# Side-chain replacements in a nanobody against a thioredoxin family protein

The nanobody studied here covers a mostly helical surface on a thioredoxin family protein from Actinomycetes. A helix near the target's C-terminus presents a shallow patch of alanines and leucine, bordered by polar and charged residues, while a second helix, a strand and a loop complete the site.

Target sequence: MQQQTLRDLGVDPGSRVTLLQFSSAFCAPCRATRRVLAGVAAMVDGVEHLEVDAESHLDAVRALDVTGTPTTLIVAGGEVVQRAGGVPTRAQVLAAVAKTLESA

Starting nanobody sequence: QVQLQESGGGLVQPGGSLRLSCAASGSTFSDLNLGWYRQPPGKQREWVATIVDSGYTFYADSVKGRFAISRDNAKNTVYLQMNDLKPEDTAVYYCNAVRGWGSSWGQGTQVTVSS

Here is the predicted structure of the unmutated complex.
């Protein structure tokens, strides 16, 4: 069940939105993604950023169908509500977070 | 494909004000998420402000309280009102439109803050 996988990765059930990032070692795009996601989490109350090393969490990678790094999953209510590969801009993440918060 | 055209840049003294405009065409405006980025001389492009399609606004710390982003859906235009301008606000300002994970950029307008 996706909810248990998300809890096992450390998704805080108290957060309204989690920006769950899958990363790998030696990955400049992952560092760029980290900066964007951490910035949004710091700016918006109720949003957390959680970064997971894909290579040490292969069961979660398979369970959540993560196909590359960086990958961002937007999590609310114990479920993945949106996902995207690659490096997002701040505007893209803010738009997605706002839409997720409006739906909650 | 959304097309974006900025205007309103120029030379202004420290403490002055400018209003930037960005006209959008080629797509439905009301569902776009709009924003401004800037590139100071010799630096990487940085985020300034975003207004989402529902009207919420977000600002970089360096401009909060001085800049105001707004949109006029009837005119397909997003604005950046810049007040209390400082020399460090000197940059090329880019309009940005986002739908989903797609992104479009304008050509930029120069803002120079100098005495």
């Amino acid at each position: 069940m996706q909810q248990q996988t998300l809890r096992d990765l450390g998704v805080d059930p108290g957060s309204r939105v989690t920006l769950l990032q899958f990363s790998s070692a030696f990955c400049a795009p992952c560092r760029a993604t980290r900066r964007v996601l951490a910035g949004v989490a710091a700016m918006v109350d109720g949003v957390e950023h959680l970064e997971v090393d894909a290579e040490s969490h292969l069961d979660a990678v398979r369970a959540l169908d993560v196909t590359g790094t960086p990958t961002t999953l937007i999590v609310a209510g114990g479920e993945v509500v949106q996902r995207a590969g690659g490096v997002p801009t701040r505007a893209q993440v803010l738009a997605a977070v706002a839409k997720t918060l409006e739906s909650a | 494909q959304v097309q974006l055209q900025e205007s309103g840049g120029g030379l202004v003294q420290p403490g002055g004000s400018l209003r930037l405009s960005c006209a959008a065409s080629g797509s439905t405006f009301s569902d776009l998420n709009l924003g401004w980025y800037r590139q100071p001389p010799g630096k990487q492009r940085e985020w300034v402000a975003t207004i989402v399609d529902s009207g919420y606004t977000f600002y970089a710390d360096s401009v909060k309280g001085r800049f105001a982003i707004s949109r006029d859906n009837a005119k397909n235009t997003v604005y950046l009102q810049m007040n209390d301008l400082k020399p460090e606000d000197t940059a090329v300002y880019y309009c940005n439109a986002v739908r989903g994970w797609g992104s479009s950029w304008g050509q930029g307008t120069q803002v120079t803050v100098s005495s």

All structures and changes in binding described here come from computation, not experiment. Residues are numbered sequentially along each chain, without an antibody numbering scheme.

At the start, the binder's framework residues Tyr37 and Trp47 meet the target around Ala91 and Leu94, and Asn33 of CDR1 rests on target Ala95. CDR2 reaches from target Met43 to Glu102, and CDR3 gathers around target Gln92. Each design makes one replacement in the best design so far and is compared with it.

## Phenylalanine in place of Ser103

What happens with phenylalanine in place of the binder's Ser103, in CDR3?

Prediction: It is expected to hurt. Serine only grazes target Gln92, yet with phenylalanine the binder cannot be placed reliably on the target. A large hydrophobic ring may suit this polar edge poorly. The starting design is kept.

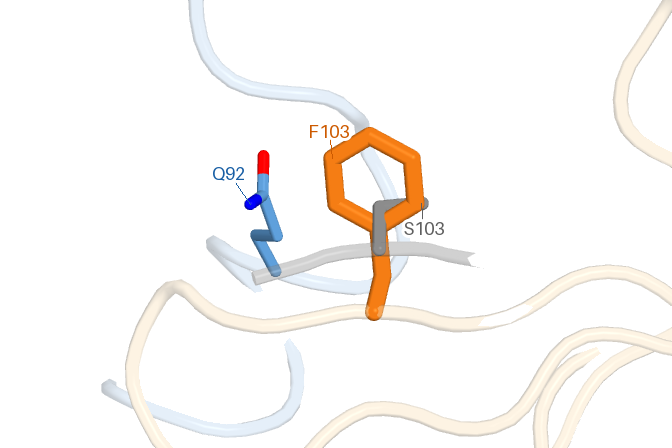
Phenylalanine (orange) in place of Ser103 (gray), with target Gln92 in blue. Each close-up shows one of several predicted models, with close polar atoms joined by dashes; only those that persist from model to model count as bonds in the text.

## Alanine in place of Ser103

How does the binder fare with alanine in place of Ser103?

Prediction: Binding is expected to suffer. Alanine removes the hydroxyl from a side chain near target Gln92, and no dependable bound arrangement emerges, which suggests that polarity matters here. Serine stays.

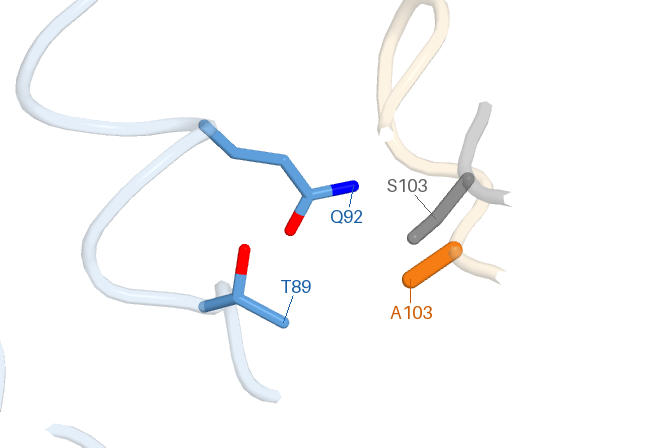
Alanine in place of Ser103, beside target Thr89 and Gln92.

## Serine in place of Gly102

What does serine in place of Gly102, the adjacent CDR3 residue, do?

Prediction: It should make little difference. Both residues just brush target Gln92, so the added hydroxyl seems to find no useful partner. Elsewhere, binder Tyr56 comes off target Glu102 at no evident cost. Glycine is retained.

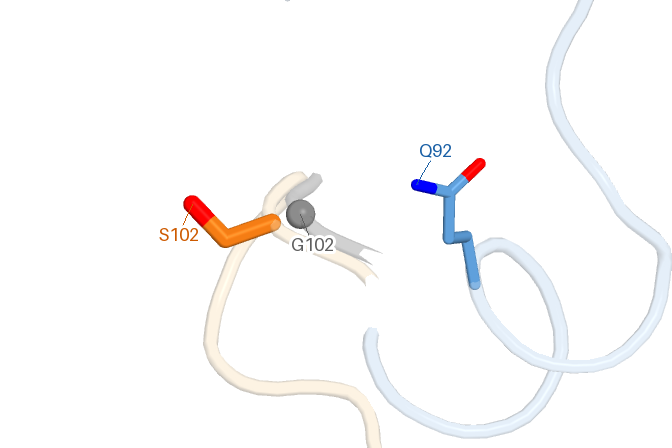
Serine in place of Gly102, near target Gln92.

## Glycine in place of Ser103

What follows from glycine in place of the binder's Ser103?

Prediction: This replacement is expected to hurt. The side chain that skims target Gln92 is gone, and the binder's position becomes uncertain. Lost polarity could be responsible, as could a floppier loop. The starting design remains the best so far.

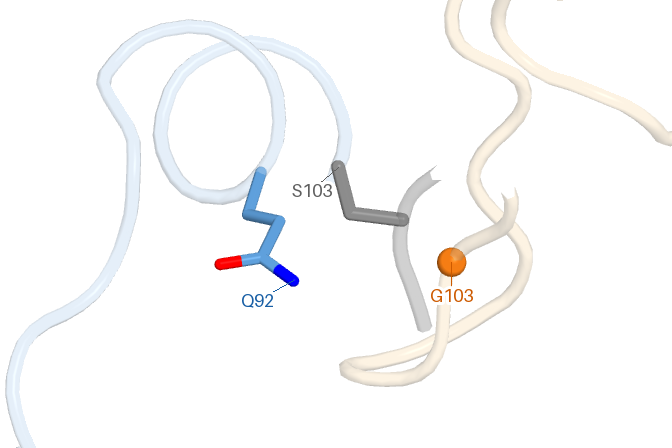
Glycine in place of Ser103, with target Gln92.

## Arginine in place of Tyr59

How does arginine in place of Tyr59, in CDR2, affect binding?

Prediction: The expected effect is harmful. Tyrosine has only a glancing contact with target Met43, and the arginine design yields no trustworthy complex. So faint a contact does not explain the loss, though the ring may support the nanobody's own structure. Tyrosine stays.

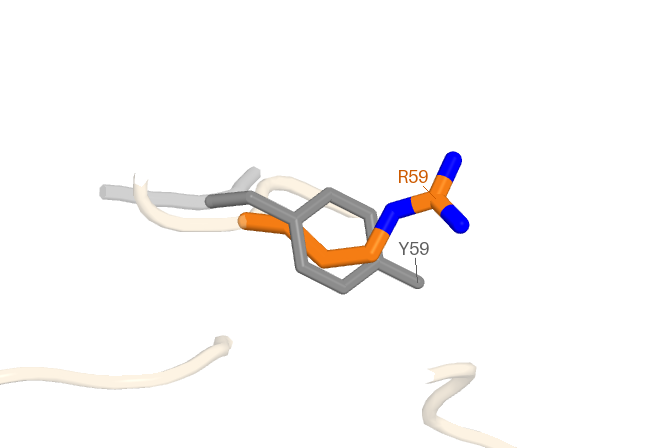
Arginine in place of Tyr59, with no target residue near enough to draw.

## Methionine in place of Leu34

What comes of methionine in place of Leu34, in CDR1?

Prediction: It is expected to help. Neither residue keeps up a contact with the target, so the interface offers no explanation. This position usually points into a nanobody's core, where flexible methionine might adjust the support beneath the loops. Met34 is carried forward.

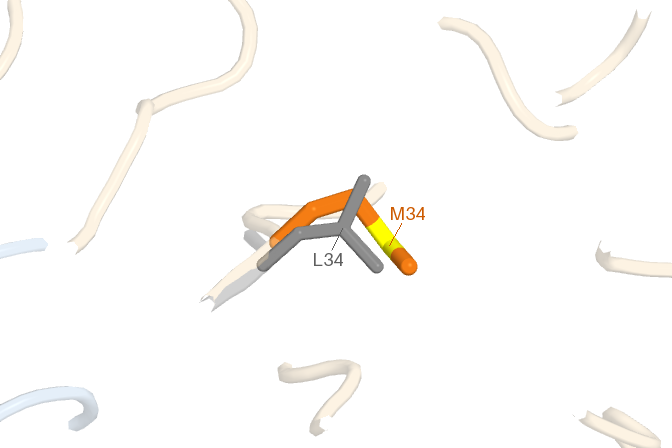
Methionine in place of Leu34, with no target residue close enough to show.

## Aspartate in place of Ser103

With Met34 present, what does aspartate in place of the binder's Ser103 do?

Prediction: Binding is expected to benefit. Aspartate lightly touches target Thr89 as well as Gln92. Nearby, binder Val98 gains packing against target Ala91, and binder Trp101 gains a hydrogen bond to target Gln82. A carboxylate at this polar edge may help seat CDR3. Asp103 joins Met34 in the best design so far.

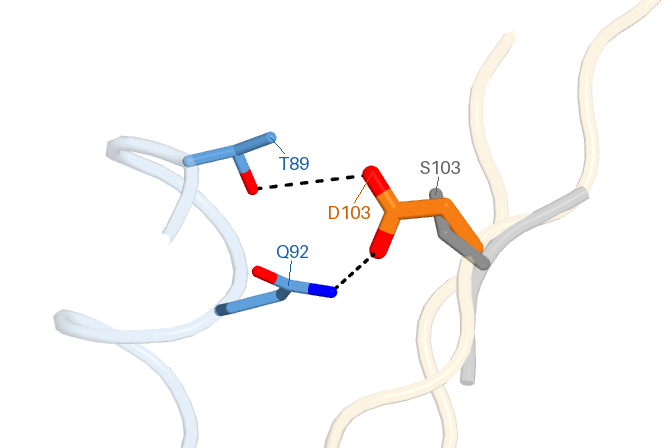
Aspartate in place of Ser103, beside target Thr89 and Gln92.

## Asparagine in place of Val52

What is the effect of asparagine in place of Val52, in CDR2?

Prediction: It is expected to hurt badly. Valine rests against target Ala98, whereas asparagine leaves the binder without a reliable placement. A polar amide probably gives up water on this nonpolar stretch of helix without gaining hydrogen bonds in return. Valine is kept.

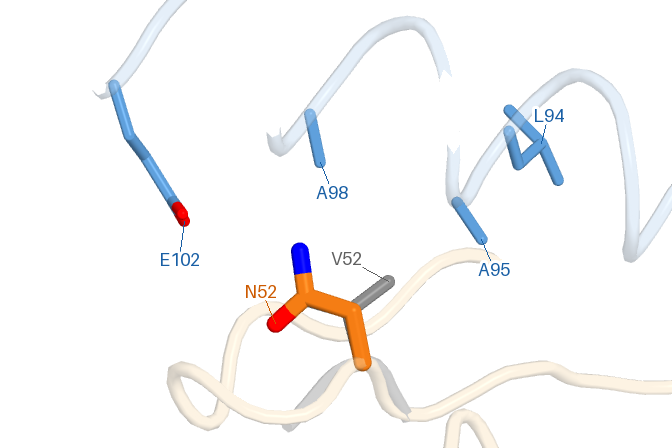
Asparagine in place of Val52, overlaid on the earlier design's pose, with target Leu94, Ala95, Ala98 and Glu102.

## Glutamine in place of Asp103

How does the binder respond to glutamine in place of its Asp103?

Prediction: Expected binding is about unchanged. Where aspartate grazes both, glutamine hydrogen-bonds to target Thr89 and lies against Gln92, but binder Trp101 loses its hydrogen bond to target Gln82. These changes may offset each other, and a negative charge appears unnecessary here. Aspartate stays.

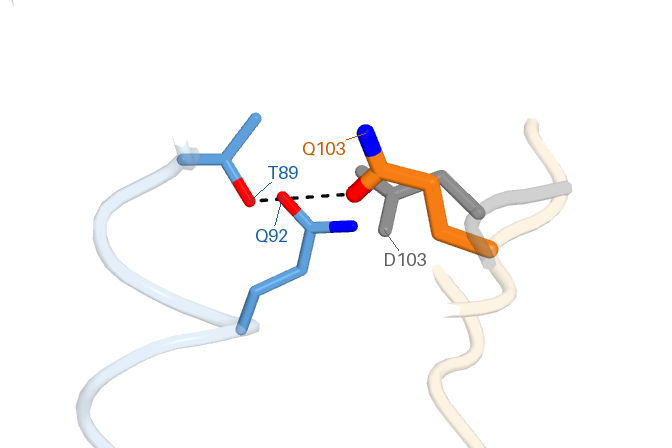
Glutamine in place of Asp103, with target Thr89 and Gln92.

## Tyrosine in place of Phe58

What happens with tyrosine in place of Phe58, in CDR2?

Prediction: The replacement is expected to hurt. Phenylalanine sits on target Met43 and Leu94, while tyrosine lies against Ala98 and Leu101. Other contacts rearrange, and binder Tyr37 loses its hydrogen bond to the backbone of target Ala91. The hydroxyl may be unwelcome in the original hydrophobic spot. Phenylalanine remains.

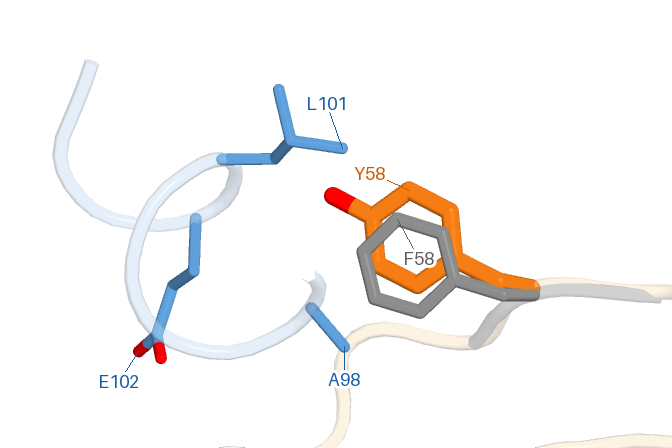
Tyrosine in place of Phe58, with the old binder overlaid on the new pose beside target Ala98, Leu101 and Glu102.

## Glutamate in place of Trp101

How does glutamate in place of Trp101, in CDR3, turn out?

Prediction: Harm to binding is expected. Tryptophan spreads across target Ile74, Gln82, Ala84, Pro88, Gln92, Val93 and Ala96, and hydrogen-bonds to Gln82. Glutamate keeps only the hydrogen bond from its backbone to Gln92, and the binder shifts. A smaller, charged side chain presumably cannot fill this largely nonpolar hollow. Tryptophan is retained.

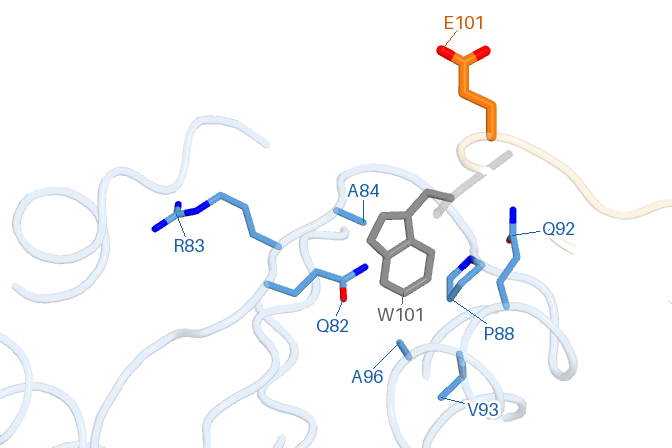
Glutamate in place of Trp101, among target Gln82, Arg83, Ala84, Pro88, Gln92, Val93 and Ala96.

## Tyrosine in place of Asn33

What does tyrosine in place of Asn33, in CDR1, do to binding?

Prediction: It is expected to hurt a great deal. Tyrosine keeps asparagine's contact with target Ala95 and also reaches Lys99. However, binder Phe58 leaves target Met43 and Leu94 for Leu101, and binder Trp47 loses target Arg90. The bulky ring may push the binder out of register despite the contacts it adds. Asparagine stays.

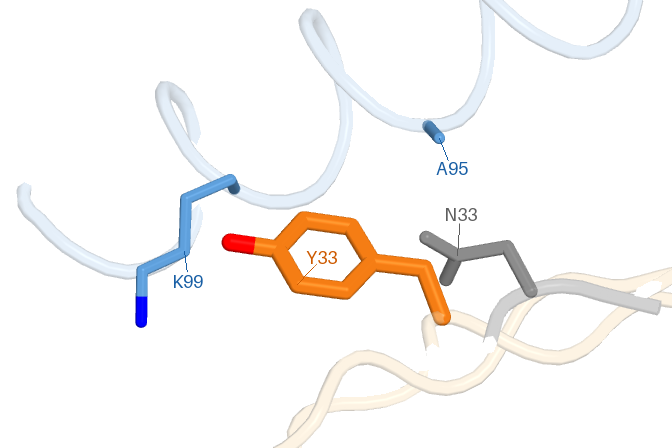
Tyrosine in place of Asn33, near target Ala95 and Lys99.

## Leucine in place of Asn96

What results from leucine in place of Asn96, at the base of CDR3?

Prediction: Binding is expected to suffer. Asparagine skims target Ala91, and leucine skims both Thr89 and Ala91. Binder Tyr37 and Val98 stop packing against Ala91, although Tyr37 gains a hydrogen bond to the backbone of target Arg90 and binder Val52 meets target Ala95. Leucine may disturb its neighbours' fit around Ala91, and it is not kept.

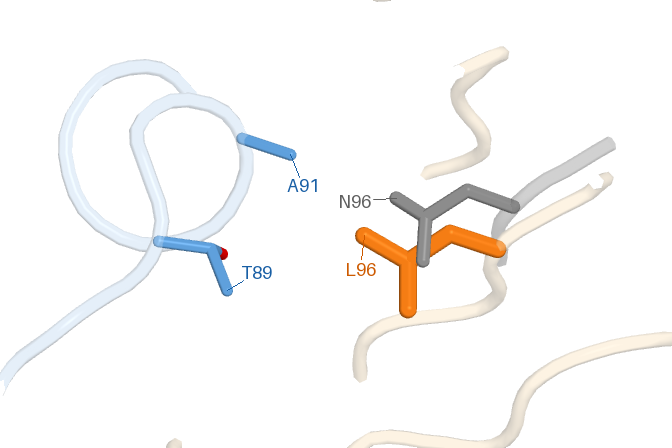
Leucine in place of Asn96, with target Thr89 and Ala91.

## Alanine in place of Val98

How does the binder fare with alanine in place of its Val98, in CDR3?

Prediction: This is expected to hurt severely. Valine presses against target Ala91 and Gln92, and with alanine no convincing complex is found. Valine's two extra methyl groups likely fill space against the helix that alanine leaves empty. Valine remains.

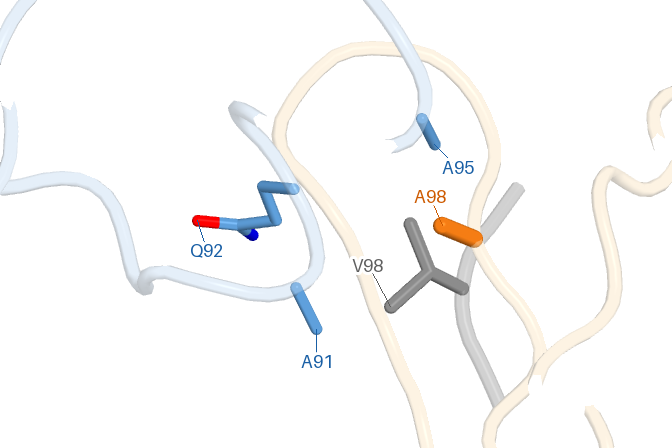
Alanine in place of binder Val98, facing target Ala91, Gln92 and Ala95.

## Histidine in place of Asn33

What is the effect of histidine in place of the binder's Asn33?

Prediction: It is expected to hurt. Both residues rest on target Ala95. Binder Tyr37 gains a hydrogen bond to target Thr89 while binder Trp101 loses one to target Gln82, a trade that does not clearly explain the result. Together with the larger loss from tyrosine, it suggests limited room for a ring. Asparagine is kept.

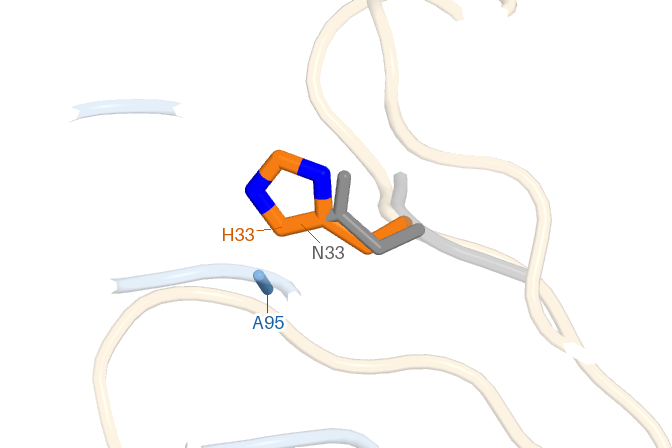
Histidine in place of Asn33, next to target Ala95.

## Asparagine in place of Ser54

What follows from asparagine in place of Ser54, in CDR2?

Prediction: Serious harm to binding is expected. Serine hydrogen-bonds to target Glu102, which asparagine hardly touches. The bond between binder Trp101 and target Gln82 also disappears, and although binder Asp53 no longer sits near the like charge of Glu102, that does not compensate. The short hydroxyl probably offers a geometry that the longer amide cannot match. Serine stays.

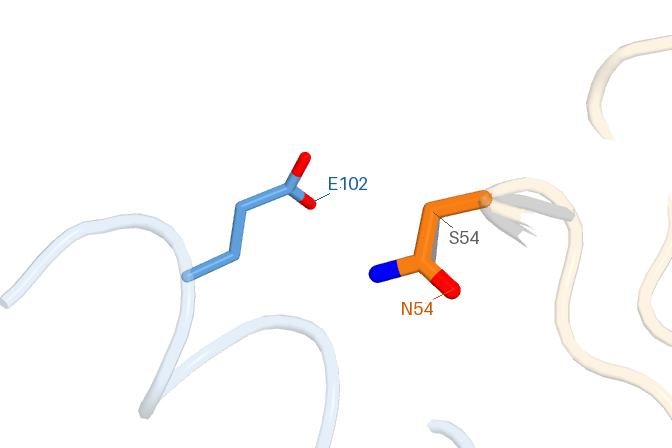
Asparagine in place of Ser54, with target Glu102.

## Threonine in place of Asp103

How does threonine in place of the binder's Asp103 turn out?

Prediction: The replacement is expected to hurt. Threonine trades aspartate's light contacts for a hydrogen bond to target Gln92, but binder Trp101 loses both its bond to target Gln82 and its packing on Val93. Glutamine gives up the same bond without net cost, so branched threonine may disturb the tryptophan's seating further. Aspartate is retained.

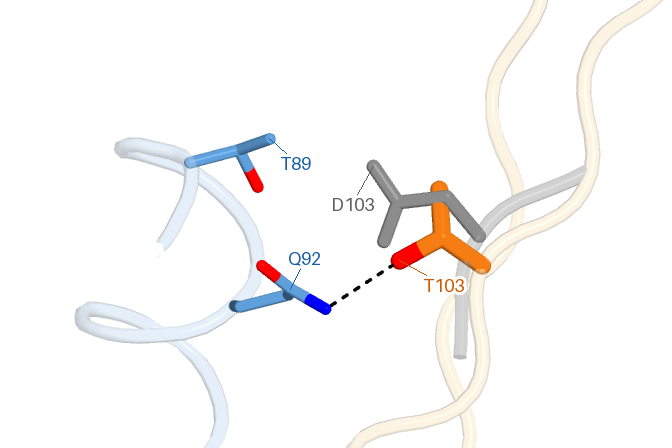
Threonine in place of Asp103, beside target Thr89 and Gln92.

## Arginine in place of Tyr56

What happens with arginine in place of Tyr56, in CDR2?

Prediction: It is expected to help greatly. Tyrosine lies against target Glu102, while arginine merely brushes target Val44 and Leu101, so direct contacts do not account for the gain. Its positive charge might ease repulsion between binder Asp53 and target Glu102, though arginine itself shows no salt bridge to the target. Arg56 is carried forward.

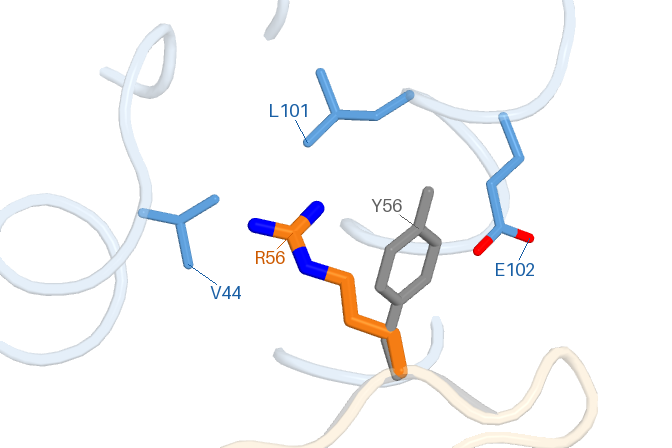
Arginine in place of Tyr56, near target Val44, Leu101 and Glu102.

## What this target wants from a binder

The best design overall has methionine in place of Leu34, arginine in place of Tyr56 and aspartate in place of Ser103. It is predicted to bind far better than the starting nanobody, and its interface is modelled with confidence.

Final sequence: QVQLQESGGGLVQPGGSLRLSCAASGSTFSDLNMGWYRQPPGKQREWVATIVDSGRTFYADSVKGRFAISRDNAKNTVYLQMNDLKPEDTAVYYCNAVRGWGDSWGQGTQVTVSS

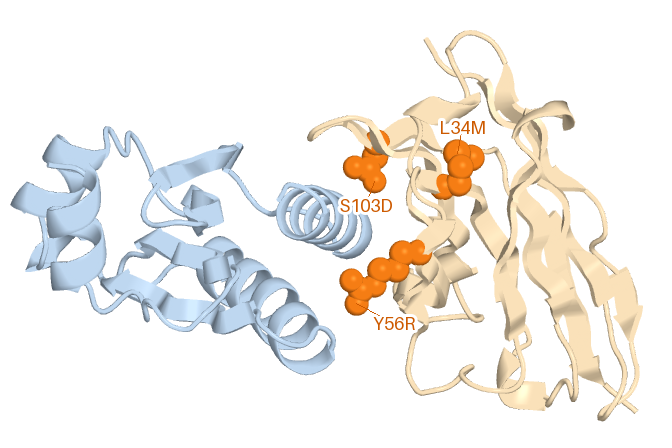
The whole final complex, with the target pale blue, the binder pale orange and the side chains that differ from the start as orange spheres.

The predictions favor a close, nonpolar fit along the target helix. Binder Val52 covers target Ala95 and Ala98, binder Val98 covers target Ala91 and Gln92, and binder Phe58 lies on target Met43, Val44 and Leu94. The large ring of binder Trp101 spans the space between helix and strand. Framework residues Tyr37 and Trp47 also carry contacts, though no replacement tests them.

Around that core, the predictions favor particular polar side chains on the binder: a compact asparagine at 33, serine at 54 to bond with target Glu102, and arginine at 56. Aspartate and glutamine do about equally well at 103, and in the final model Asp103 hydrogen-bonds to target Thr89 and Gln92. That model also has a salt bridge from binder Asp53 to target Lys99. Methionine is favored at 34 even without a steady target contact.

The binder changes to avoid, by these predictions, are rings at 33, asparagine at 52 or 54, tyrosine at 58, arginine at 59, leucine at 96, alanine at 98, glutamate at 101, and glycine, threonine or a nonpolar side chain at 103. More broadly, they favor preserving the fit of the core over adding a contact that disturbs it.